A surface built from glycine-rich loops and short stretches of strand, with charged groups scattered among nonpolar ones, poses a mixed chemical problem: a binder must cover hydrocarbon while satisfying nearby charges and backbone polar groups. Here that surface belongs to a DUF2190 family protein from unclassified Candidatus Hydrogenedentes, and the binder is a nanobody. All structures and reported effects on binding come from computation, not experiment.

Target sequence: MAFGAMGGPISGLIITCKTPDTGTVALEAGDAVKLTGDYEISNAFAEGDRVFGEAMADCAENGAAVPVRVRGVCVFRYSGTAPAVDGVSGVTPSTEAGRVLVADTSAARGLAVKVNPEAGTVEVLL

Starting nanobody: EVQLVESGGGLVQAGGSLRLSCVASGISISTRDMAWYRQPPGNERDWVATILIDGTFYADSVKGRFTVSRDNAKNTLYLQMNSLEPEDTATYYCWDFQTRIWGQGTLVTVSS

This is the structural model for those sequences.
């Protein structure tokens, strides 16, 4: 029998969101997304954007439904060098689509609770 | 070390059924969000289904035909594929959200 990982079971709120009606859509499961309209999400971040949740499916179609985890422990890919859990930092969007930076700023969301440098991911409680 | 090993692929006639297995070691699937993906020959990997602790989601192309489930006692994720079509021909992979680990895949060929 296999044993579970630290921090499990993962529980949270999944809501159905949609991709934008126009433009390029290249969403991957595990991407951080922002809210851009009524239940509309995108992994393409700009300055000042905030992380809304984690995409739970791939999608390349416009106007298509995608499940998004918006509460609970999310698993995001980070950019750059591996961050550390410091008890206060959450995440902000990276310039790389769907990725995050661990930060202690007013724009940060959630609380980083585990870093997995081997996978290049950070677990964040939203 | 986390490993995922897919099996159960093979050649099947259109309209047939097949059940794929993904045996996990180094993790307990009972506490994991996981997914099935497939890669058709010469194409990019496509998302098929996601199984969460408390829910399942399917790509539109497979909804109503495929069912994902798990057997916690065997630490195994299943993909039951019914009403198979030639477009379902692909190598099928399971994937763990937390570790980002892929298995080696199992080939499904659906002949018309």

Numbering is sequential along each chain and follows no antibody scheme. Initially, binder D33 in CDR1 pairs with target R69, framework residues Y37 and W47 meet target D58, CDR2 lies against target I10, I14, M56 and P67, and CDR3 spans target A29 to E123. Each variant is compared with its parent, the best design up to that point. Changes always refer to the binder.

With F57→Y in CDR2 and F97→T in CDR3, binding is predicted to be looser than the parent's. F57 rests on target P67, and F97 on target A29 and M56, whereas the variant cannot be placed reliably. Threonine would cover much less nonpolar surface than a ring, but the changes are not separable, and neither is kept.

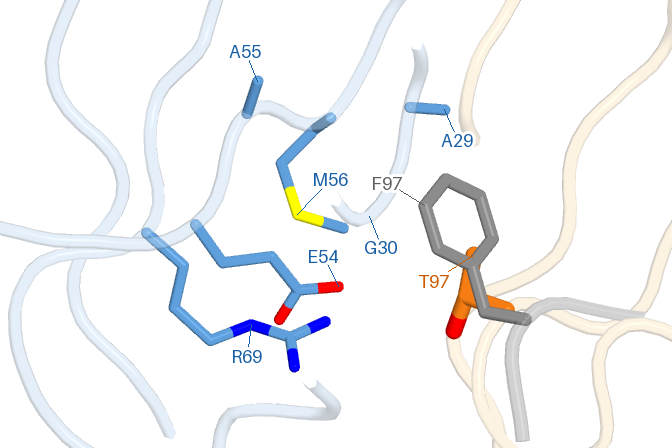
F97→T near target A29, G30 and M56, with the old side chain gray, the new one orange and target residues blue. Throughout, dashed lines are the polar contacts of just the one model drawn; the discussion ignores those that don't recur across predictions.

In the modelled complex, the variant with R32→K in CDR1 and Q98→V in CDR3 binds more favorably. Position 32 goes from grazing target A5 to having no persistent contact. Q98 hydrogen-bonds to target E123; V98 instead lies against target V75 and makes a backbone hydrogen bond to target T121, while binder F97 gains target G30. Valine plausibly suits this nonpolar spot, although its effect is not isolated. Both changes are carried forward.

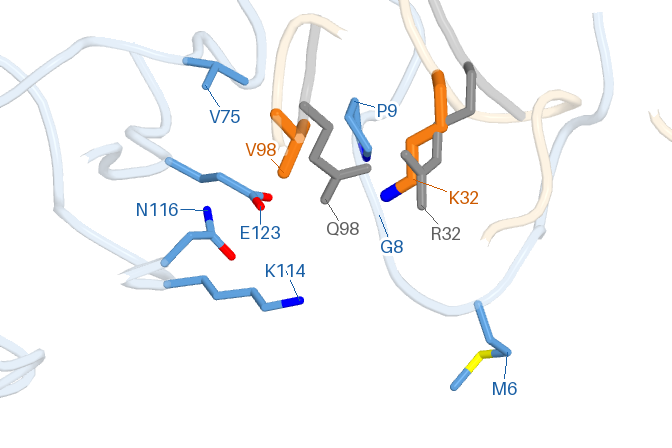
Q98→V and R32→K, with target M6, V75 and E123.

Were the binder to take on V98→T and R100→S, both in CDR3, the predicted result would be a large loss of binding. Besides the V98 contacts, the parent has R100 hydrogen-bonded to the backbone of target V75 and lying against target T121. No dependable arrangement emerges for the variant, so a cost from added polarity at 98 or lost reach at 100 remains conjecture. The parent stays.

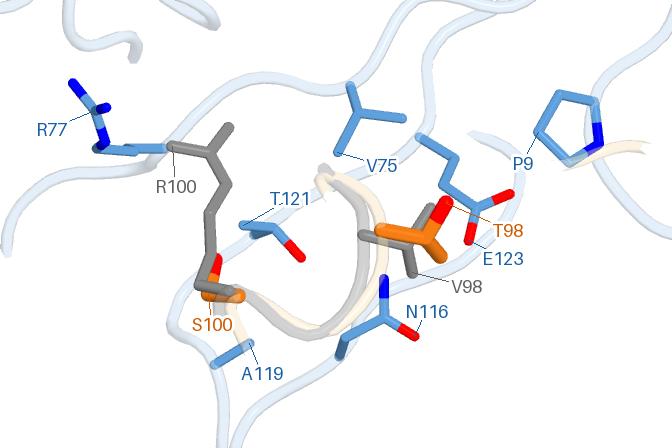
R100→S and V98→T laid onto the parent's pose, near target V75, R77 and T121.

L52→A in CDR2 makes the binder stick much more tightly in the model. Leucine presses on target I14 and M56, while alanine only brushes these and target R69. Its neighbors gain, however: binder I53 reaches target P9, and binder D54 meets target G12 and hydrogen-bonds to the backbone of target L13. Removing bulk apparently lets the loop settle closer. This variant becomes the parent.

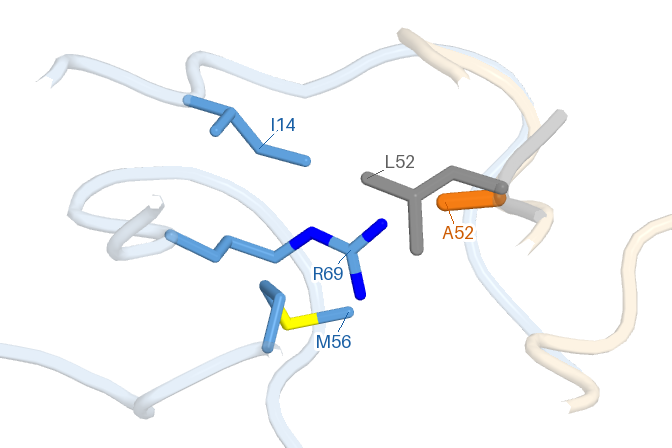
L52→A beside target I14, M56 and R69.

Incorporating T31→I in CDR1 and D54→E in CDR2 is expected to raise affinity. Position 31 trades a hydrogen bond to the backbone of target G7 for nonpolar contact with target A5. Like aspartate, glutamate at 54 touches target G12 and I14 and forms a salt bridge with target R69, but it packs against target L13 instead of hydrogen-bonding to it. The extra methylene may allow a better fit without sacrificing the ion pair. Both changes are retained.

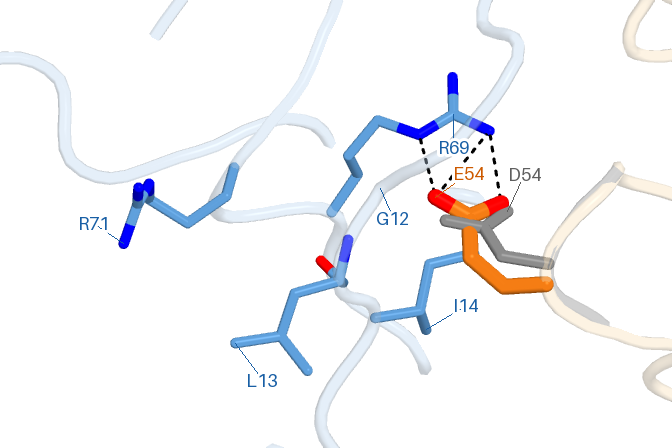
D54→E with target G12, L13, I14 and R69.

For the reversions K32→R and E54→D, the prediction is poorer binding. K32 only skims target M6, and arginine finds no lasting partner. Aspartate keeps the salt bridge to target R69 and recovers the hydrogen bond to target L13, at the expense of packing there. This is consistent with a preference for the longer acid, though position 32 may contribute. The parent is unchanged.

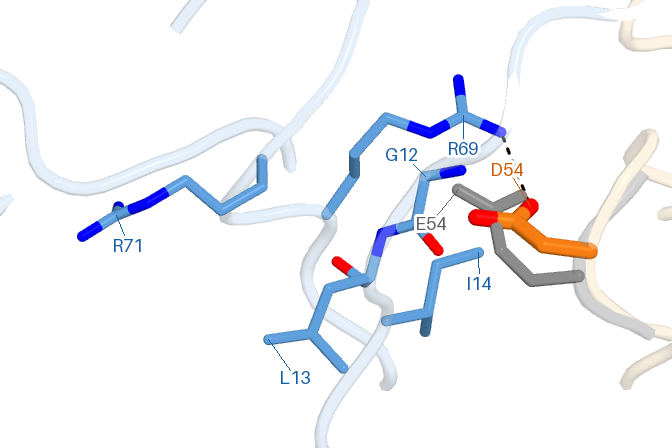
E54→D with target G12, L13, I14 and R69.

With F97→E in CDR3, the binder is probably far looser than the parent, according to the calculation. The ring covers target A29, G30 and M56; with glutamate, the model settles on no reliable complex. A carboxylate is costly to strip of water and would find little compensation on this nonpolar patch. F97 remains.

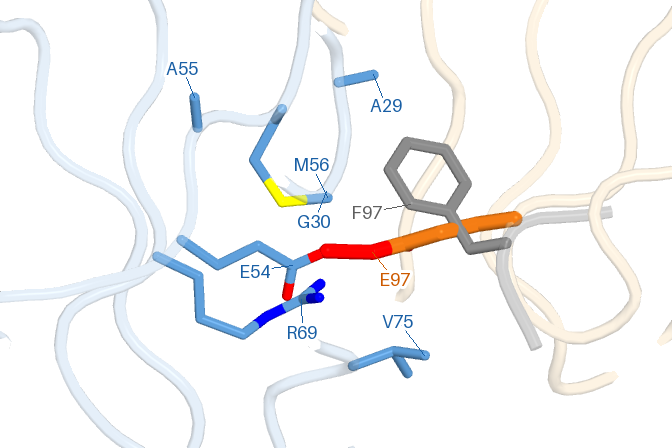
F97→E near target A29, G30 and M56.

In the computed complex, the CDR2 variant E54→L binds far less favorably. The salt bridge to target R69 and the packing along target G12 to I14 disappear, leaving a glancing contact with target S11. Relief of the like-charge approach to binder D33 evidently does not compensate, which suggests that the acid holds this loop in place. The change is discarded.

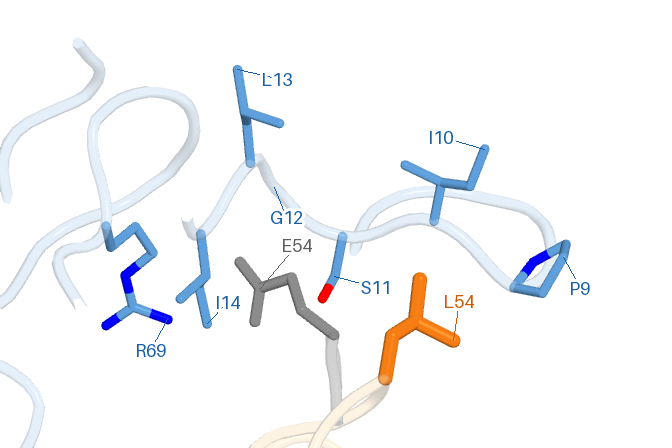
E54→L with target S11 to I14 and R69.

Were CDR2 to carry I53→Y and E54→N, a large loss of binding would be expected. In the parent, I53 fits against target P9 and I10, and E54 pairs with target R69; the variant's placement is too uncertain to assign contacts. Asparagine cannot form the salt bridge and tyrosine may crowd the target loop, but their shares are unknown. Neither is adopted.

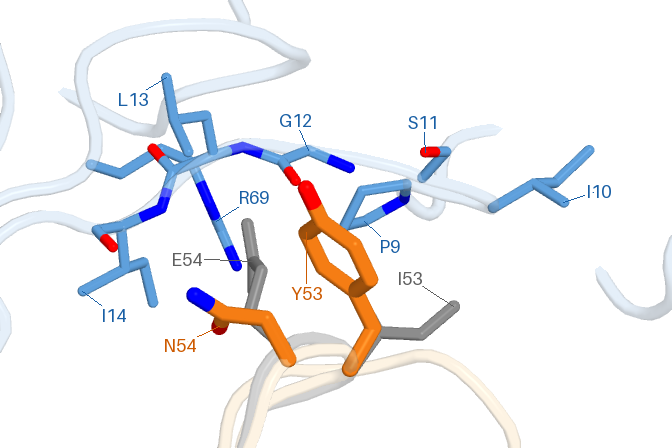
E54→N and I53→Y laid onto the parent's pose, near target P9, I10 and R69.

I53→V alone leaves the binder sticking about as before in the model. Valine preserves the contacts with target P9 and I10 and adds target S11. Either branched aliphatic side chain seems adequate here, and the parent keeps isoleucine.

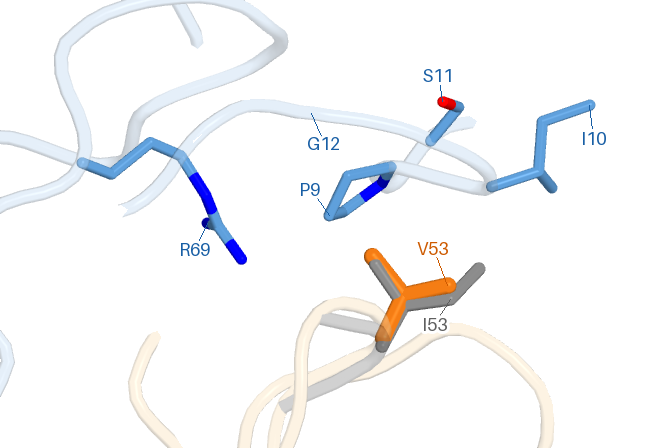
I53→V against target P9, I10 and S11.

Incorporating F97→Y in CDR3 is predicted to reduce affinity sharply. Tyrosine still touches target A29 and M56 and adds a hydrogen bond to the M56 backbone, but it loses target G30, and binder T50 no longer packs against target M56. The hydroxyl probably forces a rearrangement that costs more than the new bond returns. Phenylalanine is retained.

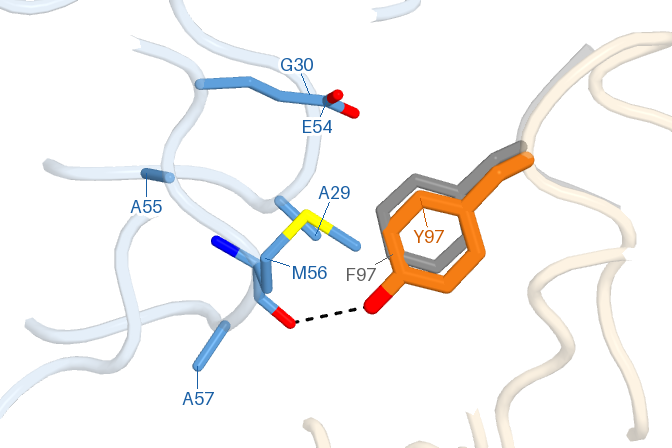
F97→Y with target A29, G30 and M56.

For I31→T in CDR1, the computed verdict is binding essentially unaffected. Isoleucine's contact with target A5 gives way to a faint one with target P9. Because this undoes half of the earlier T31→I and D54→E pair at no evident cost, glutamate is the likely source of that gain. The parent stands.

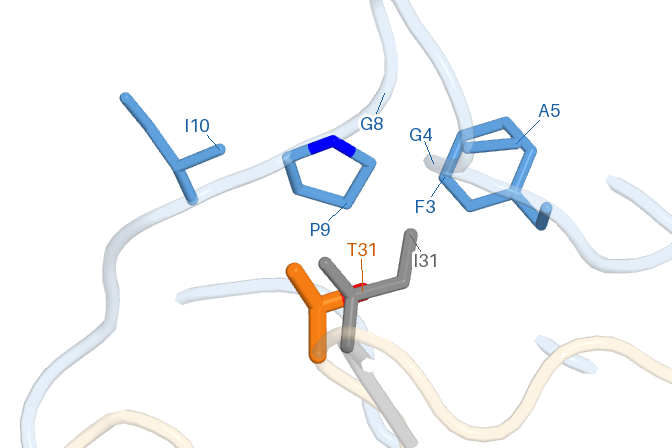
I31→T near target A5 and P9.

With D33→Y in CDR1 and F57→W in CDR2, predicted binding is far looser. D33 pairs with target R69 and touches target M56, while F57 lies on target I14 and P67. The variant yields no trustworthy geometry. Lost charge pairing and added bulk are both plausible causes, and both changes are dropped.

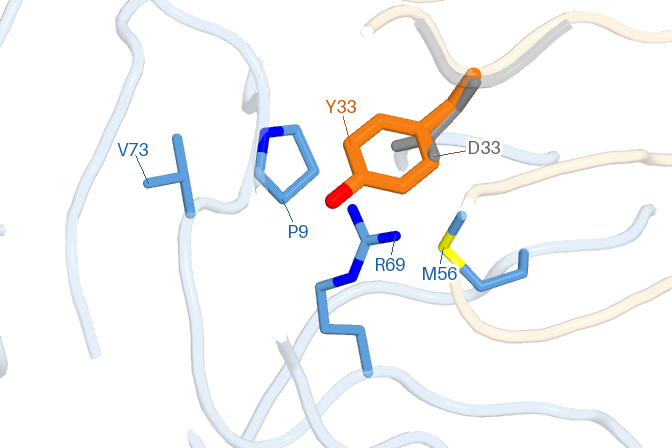
D33→Y laid onto the parent's pose, near target M56 and R69.

In the modelled complex, R100→S on its own binds less favorably. Serine only grazes target A119 and T121 and lacks the hydrogen bond to the backbone of target V75. That bond and arginine's packing on target T121 apparently outweigh its proximity to the like-charged target R77. The loss is milder than when V98→T accompanies it, hinting that valine also matters, although the parents differ. R100 stays.

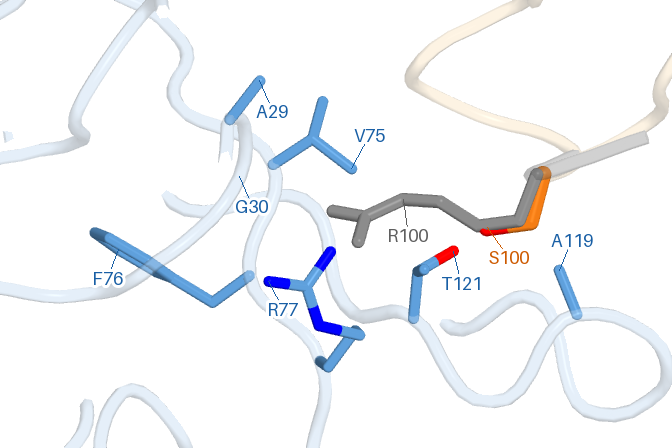
R100→S with target V75, R77, A119 and T121.

Were the binder to acquire F57→Y in CDR2 and R100→Y in CDR3, the computed result would be a large loss of binding. Y57 keeps the contacts with target I14 and P67. Y100 hydrogen-bonds to target R77 and lies against it, A119 and T121, but gives up the bond to the target V75 backbone. Binder F97 also loses target G30, and binder V98 its hydrogen bond to target T121. A displaced CDR3 could explain the result, though Y57 cannot be excluded. The variant is set aside.

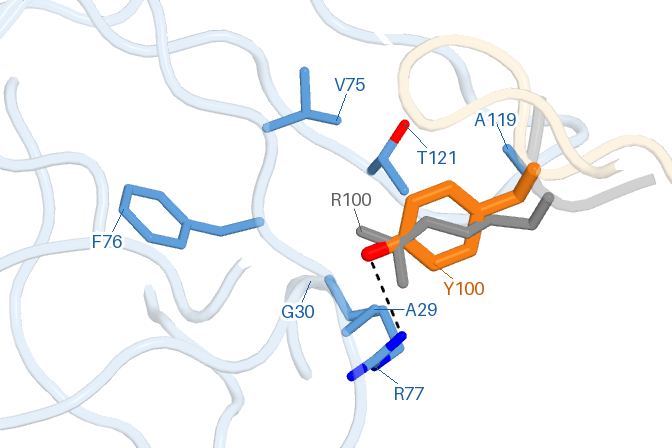
R100→Y with target V75, R77, A119 and T121.

Together, S28→F and D33→M in CDR1 make the binder stick far less tightly in the model. S28 has only a marginal contact with target A5, whereas D33 supplies a salt bridge to target R69 that methionine cannot. No credible pose is obtained. Both variants lacking D33 fare poorly, which implicates the acid without isolating it. The parent is kept.

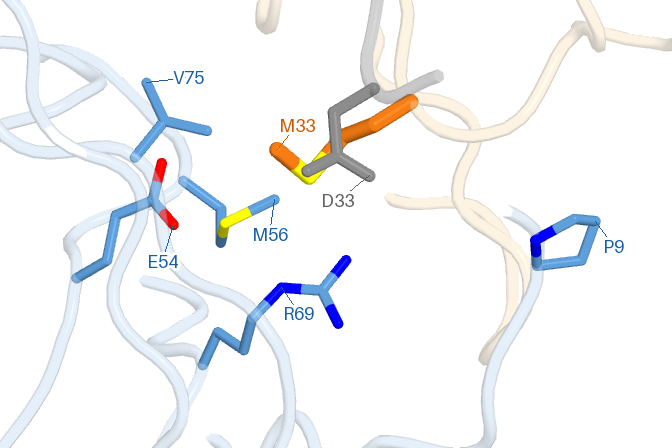
D33→M near target M56 and R69.

Incorporating S28→L and I31→R in CDR1 is not expected to alter affinity appreciably. Leucine loses serine's light touch on target A5, position 31 shifts from target A5 to I10, and binder I53 picks up target S11. This edge of the interface appears to tolerate quite different chemistry, and the parent is not replaced.

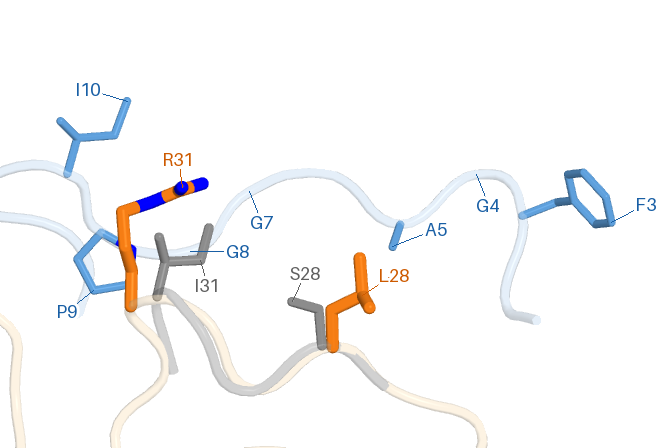
I31→R and S28→L near target A5 and I10.

The best design overall carries T31→I, R32→K, L52→A, D54→E and Q98→V. It has a confidently modelled interface and is predicted to bind far better than the starting nanobody.

Final nanobody: EVQLVESGGGLVQAGGSLRLSCVASGISISIKDMAWYRQPPGNERDWVATIAIEGTFYADSVKGRFTVSRDNAKNTLYLQMNSLEPEDTATYYCWDFVTRIWGQGTLVTVSS

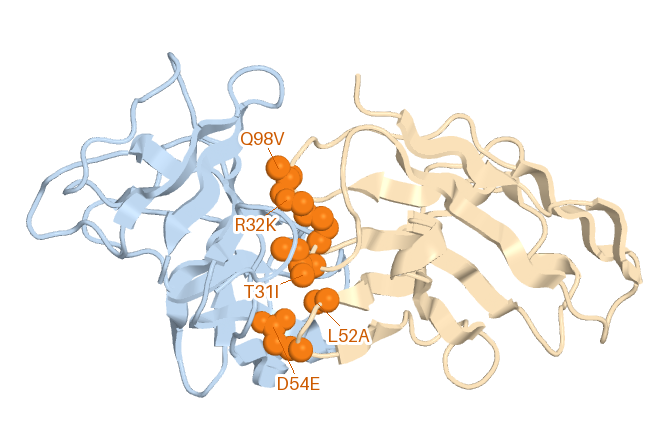
The final complex, target pale blue and binder pale orange, with side chains that differ from the start as orange spheres.

The predictions favor a binder that covers the target's A29, G30 and M56 patch with phenylalanine at 97 and offers acids to target R69: glutamate at 54 and, less certainly, aspartate at 33. They favor a small residue at 52, isoleucine or valine at 53, arginine at 100 to reach the target V75 backbone, and probably valine at 98. Binder Y37, W47, T50 and W95 maintain contacts but are untested, and F57 is never changed alone; positions 28 and 31 appear permissive. The changes to avoid are polarity or charge at 97, bulk at 52, neutral replacements for the acids, and new hydrogen bonds gained at the expense of existing packing.